# Editing a nanobody against a plant BolA protein

The nanobody studied here covers a surface of a BolA protein from Pentapetalae where a helix runs beside a strand, mixing hydrophobic side chains with charged ones.

Target sequence: MASRAVASRAIRIKTKLSSELKPVLIDVEDVSHQHAGHAAVKHSGSGGETHFNVKIVSDKFDGQSLVKRHRMVYGLLDDELGSGLHALSIVAKTPKEA

Starting nanobody: QVQLVESGGGLVQAGGSLRLSCTASGYISGIVLMAWYRQAPGKERELVAAIDREGYADYADSVKGRFTISRDNTKNTVSLQMDSLKPEDTAVYYCNALALMIRGRRLRDFWGQGTQVTVSS

Predicted starting complex, target first:
Amino acid sequence: MASRAVASRAIRIKTKLSSELKPVLIDVEDVSHQHAGHAAVKHSGSGGETHFNVKIVSDKFDGQSLVKRHRMVYGLLDDELGSGLHALSIVAKTPKEA
Amino acid sequence: QVQLVESGGGLVQAGGSLRLSCTASGYISGIVLMAWYRQAPGKERELVAAIDREGYADYADSVKGRFTISRDNTKNTVSLQMDSLKPEDTAVYYCNALALMIRGRRLRDFWGQGTQVTVSS
Repeated sequence: MASRAVASRAIRIKTKLSSELKPVLIDVEDVSHQHAGHAAVKHSGSGGETHFNVKIVSDKFDGQSLVKRHRMVYGLLDDELGSGLHALSIVAKTPKEA
Repeated sequence: QVQLVESGGGLVQAGGSLRLSCTASGYISGIVLMAWYRQAPGKERELVAAIDREGYADYADSVKGRFTISRDNTKNTVSLQMDSLKPEDTAVYYCNALALMIRGRRLRDFWGQGTQVTVSS
């Protein structure tokens, strides 16, 4: 029986955002346990990895409003949002703002 | 299914202050960002201020230092304190919530009906 090596969602998120945004700081935290009261989360098939907090500090946000930064980050994670990422809270700043 | 209700608009003389308030109801757990926009007659709607869940805020250059956005997560309310008002601040002000929808896992904007702010010289 062949099994596929699959990076965790946390690693996939960190890898994707690091590649696209070249951040000087990135912190990806799985906070799914704080929302364990949701039965749908329990039945997702992964047993977790549904709720994440992400902090990103990147020059790519320079000149961009918070609204645009949110749309950019959520857009980059569209595949994850379509495959079991239920909630994402972000802090997106430039180095000058950090 | 996010409902936004604004209040606090009105007529004020230049140099005066107003405080706008917006209360969210319905599917509030999906809200990731709240903002104020404004639209003056004949102009495009523009972002005025936005605030994230942690309270980090940004502002349009034209209002920086005069306007303060704040958020009360216990009351699901976002406020805009507008000080040192100028006639060019005259506009309809709209509350906006950017929410991650359960179905489809997509960001969606929700808008209030708007509240008029008129600054007379």

Structures and binding outcomes alike are computed, not measured. Numbering is sequential along each chain and follows no antibody scheme.

At the start, the binder's CDR1 lies against target L66, V67, H70 and Y74. CDR2 reaches from target L66 to V91, K93 and E97, while CDR3 covers R71, Y74 and L81. Each round edits the current lead, the best design so far.

## Round 1: L to F at position 33

Changing L to F at position 33, in CDR1, sharply reduces predicted binding. The leucine nestles against target L66, V67 and H70, whereas the variant cannot be placed reliably. A rigid ring is probably too bulky for this spot.

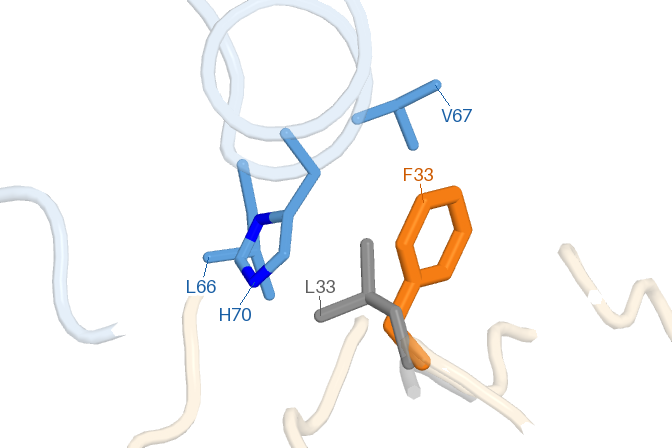
L to F at position 33 near target L66, V67 and H70, with the old side chain gray, the new one orange and target residues blue. Here and below, any dashes link polar atoms that lie close in one sampled model; only those that persist from model to model count as bonds in the text.

## Round 2: V to L at position 32

With V to L at position 32, predicted affinity falls steeply. This CDR1 valine rests against target H70 and Y74, and with leucine no dependable complex emerges. Both are hydrophobic, so length or branching is the likely problem.

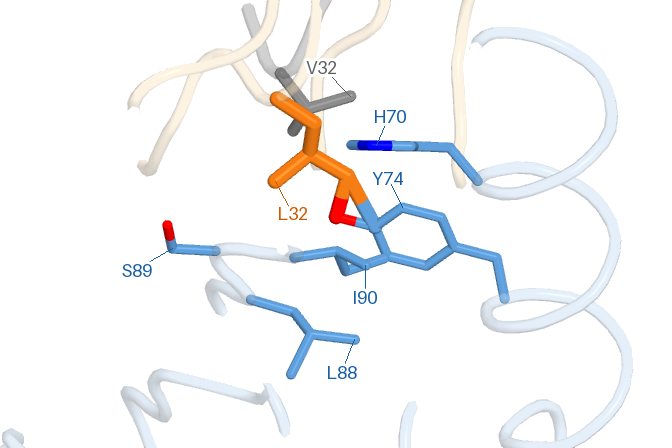
V to L at position 32, with target H70, Y74, L88, S89 and I90.

## Round 3: Y to K at position 56

The CDR2 edit Y to K at position 56 greatly reduces predicted binding. Tyrosine lies against target L66, K93 and E97 and hydrogen bonds to E97; the lysine variant has no clear binding mode. Lysine could in principle pair with E97, but it gives up a broad ring and may be repelled by K93.

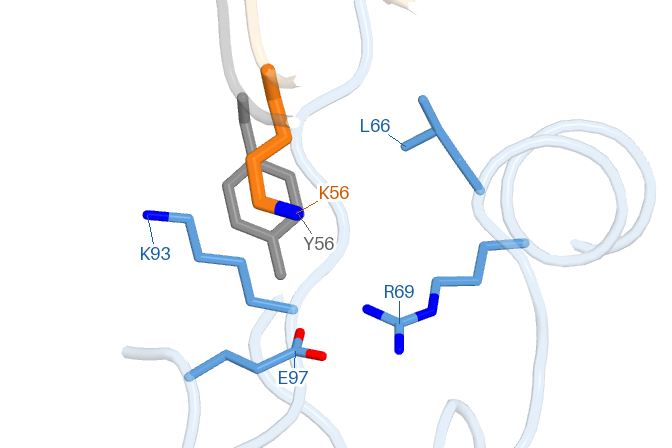
Y to K at position 56, with target L66, R69, K93 and E97.

## Round 4: D to E at position 52, R to I at 53, R to L at 105

Combining D to E at position 52, R to I at 53 and R to L at 105 makes predicted affinity plunge. The original residues only graze the target: D52 at L66 and H70, R53 at S89, and CDR3's R105 at L81 and G82. The variant's placement is uncertain, and such light contacts do not explain the loss.

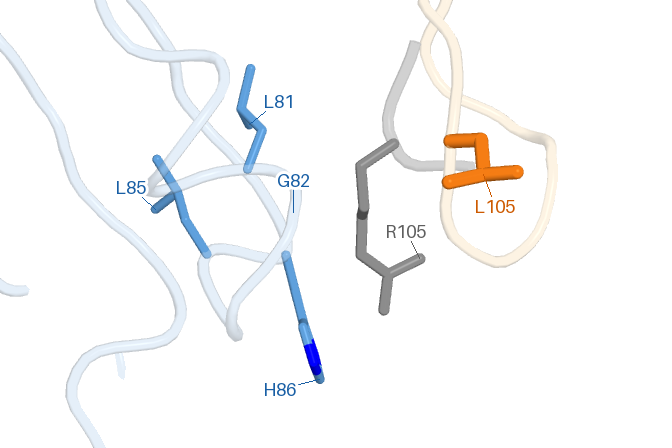
R to L at position 105, laid onto the earlier pose, with target L81, G82, L85 and H86.

## Round 5: D to L at position 52, A to M at 57, D to T at 58

Predicted binding is reduced by D to L at position 52, A to M at 57 and D to T at 58, all in CDR2. Binder L52 leans on target H70, but M57 finds no stable partner, and T58 lacks the aspartate's hydrogen bond to the target L66 backbone.

The binder also shifts. Its N96 gains a hydrogen bond to target R71, while its L33 loses L66 and H70 and its L100 loses Y74. The lost packing plausibly outweighs the gains.

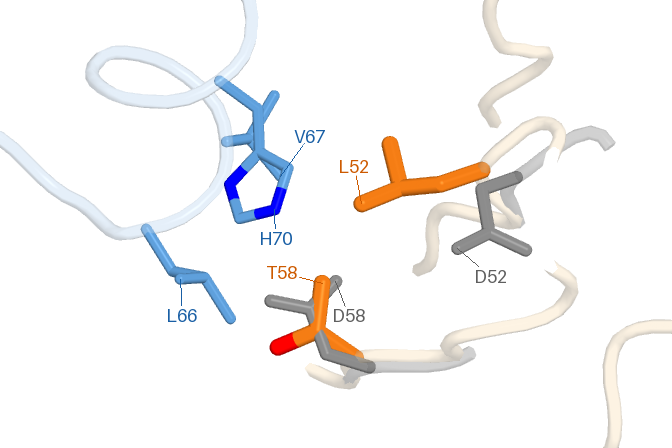
D to T at position 58 and D to L at 52, with the old binder laid onto the new pose, near target L66, V67 and H70.

## Round 6: D to E at position 52, E to T at 54, Y to F at 56

Together, D to E at position 52, E to T at 54 and Y to F at 56 improve predicted binding, and all become part of the current lead. Where aspartate only brushed target L66 and H70, the longer glutamate settles against both and hydrogen bonds to H70 and the A92 backbone. Binder T54 keeps the contact with target V91. Binder F56 still covers target L66, K93 and E97, without the hydroxyl's hydrogen bond.

The reach of E52 is an attractive explanation, but no edit is isolated here, and the same glutamate did not rescue round 4.

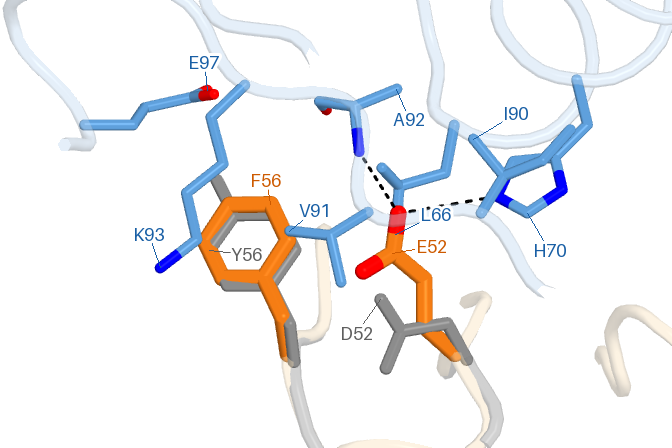
Y to F at position 56 and D to E at 52, with target L66, H70, I90, V91, A92, K93 and E97.

## Round 7: L to Y at position 33, I to L at 102, D to L at 109

Predicted affinity drops far below the current lead's with L to Y at position 33, I to L at 102 and D to L at 109. No trustworthy arrangement is found. The edits put another ring beside target L66, V67 and H70, reshape a CDR3 contact with H86, and remove a salt bridge to R71. Round 1 makes the ring a suspect, though the others may contribute.

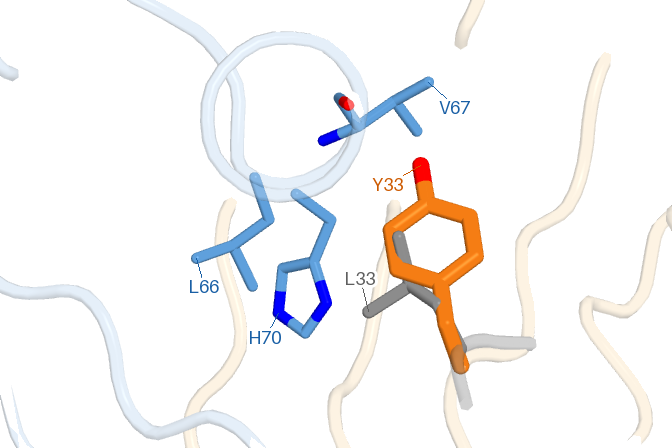
L to Y at position 33, laid onto the earlier pose, with target L66, V67 and H70.

## Round 8: R to K at position 105

After R to K at position 105, predicted binding is essentially unchanged, and the current lead keeps arginine. That arginine lies along target L81 and G82 and hydrogen bonds to the L81 backbone. Lysine retains only the L81 packing, suggesting that a long, positive side chain suffices here.

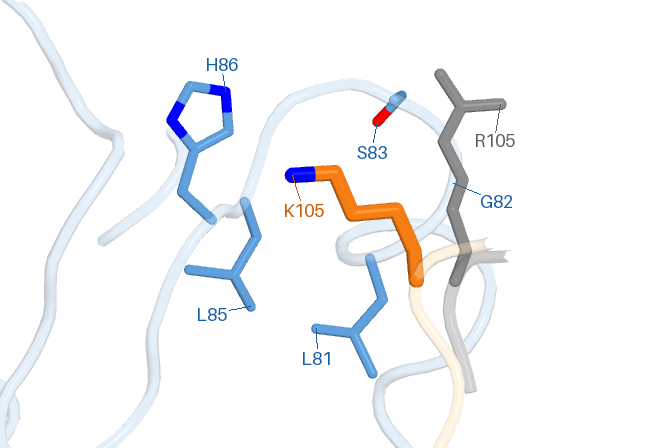
R to K at position 105, with target L81, G82, S83, L85 and H86.

## Round 9: F to A at position 56, I to N at 102, R to K at 105

Making F to A at position 56, I to N at 102 and R to K at 105 strongly reduces predicted binding. Alanine scarcely reaches target L66 and abandons K93 and E97. Asparagine gives up isoleucine's contact with target H86, and binder E52 loses its bond to the A92 backbone. Since the lysine, again touching target L81, was neutral alone, the lost hydrophobic surface at 56 and 102 is the likelier cause.

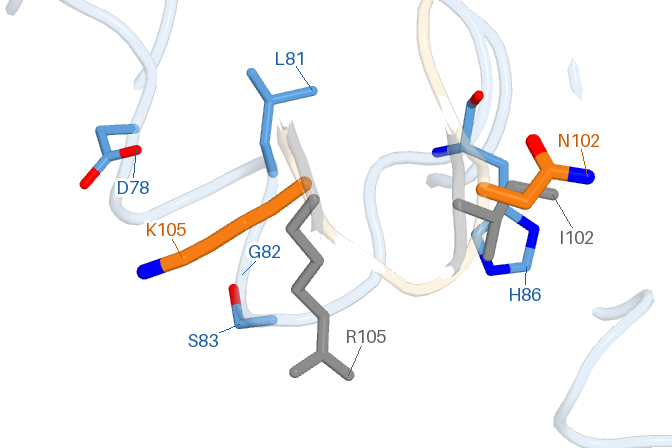
R to K at position 105 and I to N at 102, with target D78, L81, G82, S83 and H86.

## Round 10: T to S at position 54, F to W at 56, D to M at 109

Predicted affinity falls a long way with T to S at position 54, F to W at 56 and D to M at 109. Serine loosens the contact with target V91, while tryptophan keeps phenylalanine's partners. Methionine trades the salt bridge with target R71 for contact with V67.

Elsewhere, binder V32 and L107 gain target H70, and L98 gains V67. However, binder L47 loses V67, L100 loses L81, and D58 loses its hydrogen bond. The missing charge pair may matter, as may the larger ring.

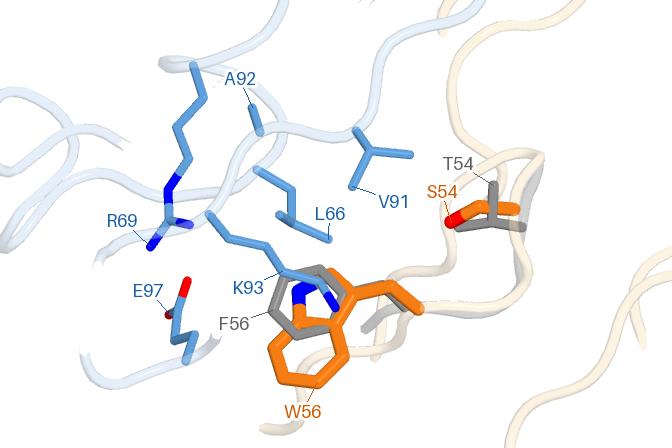
F to W at position 56 and T to S at 54, with target L66, R69, V91, A92, K93 and E97.

## Round 11: G to P at position 104

Predicted affinity rises with G to P at position 104, which joins the current lead. Neither residue makes lasting contact with the target. Yet neighboring binder R105 now lies against target H86 and hydrogen bonds to its backbone, while E52 loses its bond to A92. Proline restricts backbone motion, so it may hold CDR3 in a shape that suits the target.

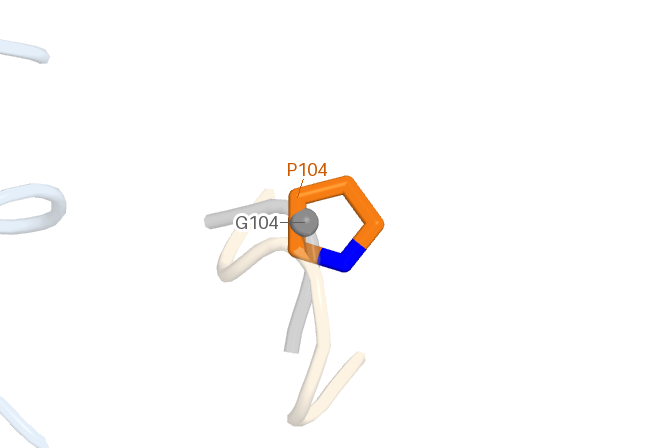
G to P at position 104, with no target residue close enough to be drawn.

## Round 12: F to L at position 56, D to E at 58, L to R at 100

The edits F to L at position 56, D to E at 58 and L to R at 100 leave predicted binding much reduced. The modelled complex is too uncertain to read. The variant loses the ring at 56, lengthens the side chain bonded to the target L66 backbone, and puts a charge where leucine met target Y74 and L81. That hydrophobic patch seems a poor home for arginine, though blame cannot be assigned.

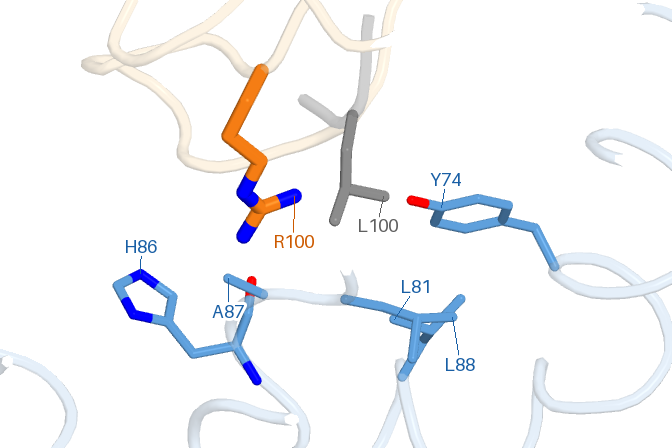
L to R at position 100, laid onto the earlier pose, with target Y74, L81, H86, A87 and L88.

## Round 13: V to R at position 32, L to N at 33, A to L at 50

With V to R at position 32, L to N at 33 and A to L at 50, predicted affinity falls heavily. The variant finds no convincing fit. In the current lead, V32 skims target H70, Y74 and L88, L33 sits against L66, V67 and H70, and A50 just reaches L66 and V67. Added bulk at 32 and 50 may crowd the helix, while asparagine weakens a hydrophobic contact.

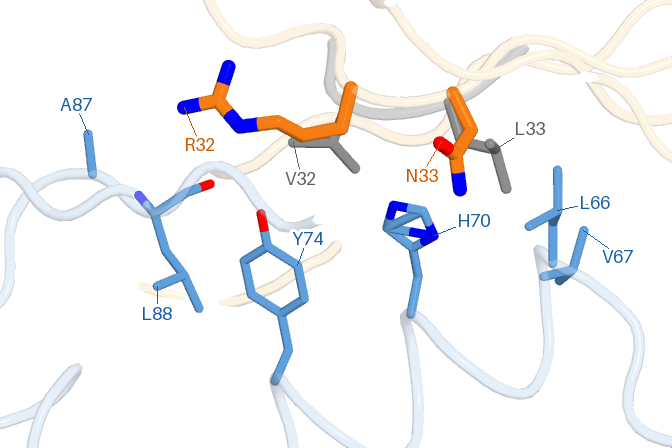
L to N at position 33 and V to R at 32, laid onto the earlier pose, with target L66, V67, H70, Y74, A87 and L88.

## Round 14: L to V at position 33, T to S at 54, D to G at 58

Predicted binding is improved by L to V at position 33, T to S at 54 and D to G at 58, and all are carried forward. Valine keeps only target H70 among leucine's partners. Serine grazes target V91, which threonine had stopped contacting, and glycine gives up the hydrogen bond to the L66 backbone.

Meanwhile, binder A50 settles against target L66 and binder L98 against R71. Smaller side chains may let the helix seat more snugly, although the credit belongs to the combination.

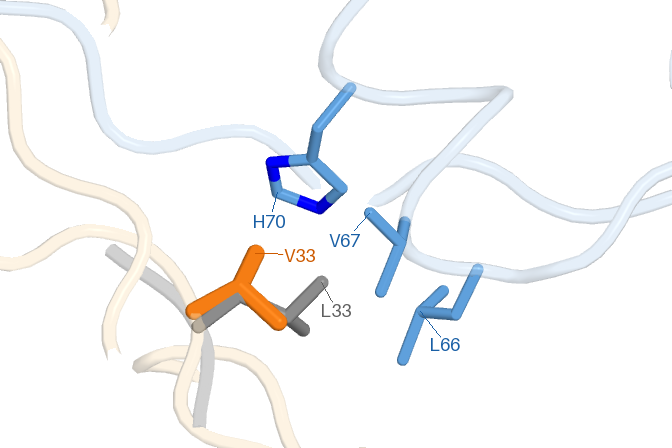
L to V at position 33, with target L66, V67 and H70.

## Round 15: I to E at position 51, F to M at 56, L to S at 107

Introducing I to E at position 51, F to M at 56 and L to S at 107 sends predicted affinity sharply down. How this variant would dock is unresolved. Isoleucine 51 hardly meets target L66, but this position usually faces the nanobody core, where a charge is costly. The other edits remove the ring over target L66, K93 and E97 and the leucine against R71 and Y74.

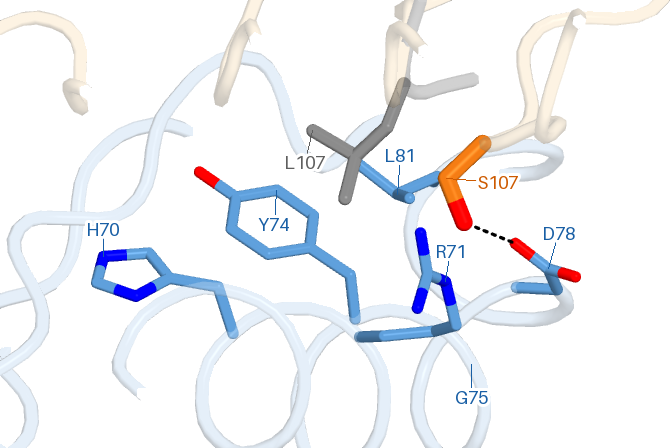
L to S at position 107, with target H70, R71, Y74, G75, D78 and L81.

## Round 16: L to Q at position 107

On its own, L to Q at position 107 greatly reduces predicted binding. Glutamine keeps leucine's contacts with target R71 and Y74 and adds a hydrogen bond to the R71 backbone. Binder I102 gains contact with target H86, but R105 loses both its packing and its hydrogen bond there. A polar amide may be costly to bury here, and it appears to unsettle CDR3.

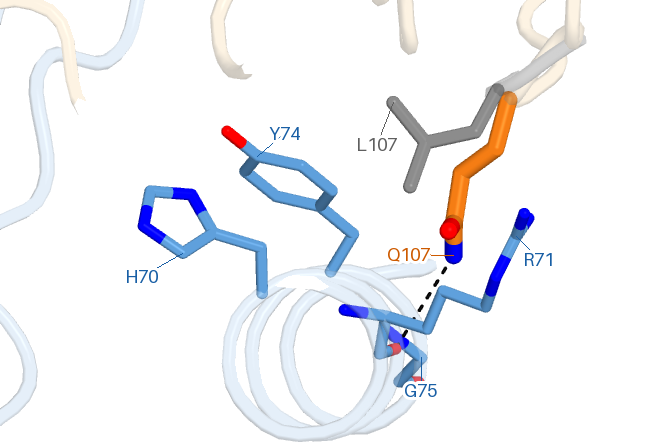
L to Q at position 107, with target H70, R71, Y74 and G75.

## The final design

The best design comes from round 14 and carries V33, E52, S54, F56, G58 and P104. Its predicted binding is greatly improved over the start, and its interface is modelled with confidence.

Final nanobody: QVQLVESGGGLVQAGGSLRLSCTASGYISGIVVMAWYRQAPGKERELVAAIERSGFAGYADSVKGRFTISRDNTKNTVSLQMDSLKPEDTAVYYCNALALMIRPRRLRDFWGQGTQVTVSS

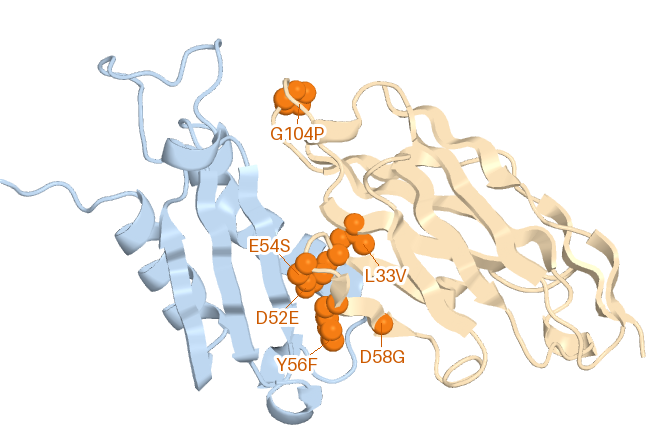
The whole final complex, with the target pale blue, the binder pale orange and side chains that differ from the start as orange spheres.

## What this target wants from a binder

The predictions favor compact hydrophobic side chains along the target helix: binder V32 against Y74, V33 against H70, framework L47 against V67 and A50 against L66. In CDR3, they favor leucines at 98, 100 and 107 to cover target R71, Y74 and L81, with proline at 104 probably shaping the loop.

Binder position 56 appears to need a phenylalanine-sized ring across target L66, K93 and E97. The favored polar contacts pair binder E52 with target H70, D109 with R71, and R105 with the H86 backbone. Small residues suit positions 54 and 58, at least alongside V33.

The predictions argue against extra bulk at 32 or 33, lysine at 56 and a polar side chain at 107. More tentatively, since these edits came in groups, they discourage a charge at 100 and removal of the acid at 109.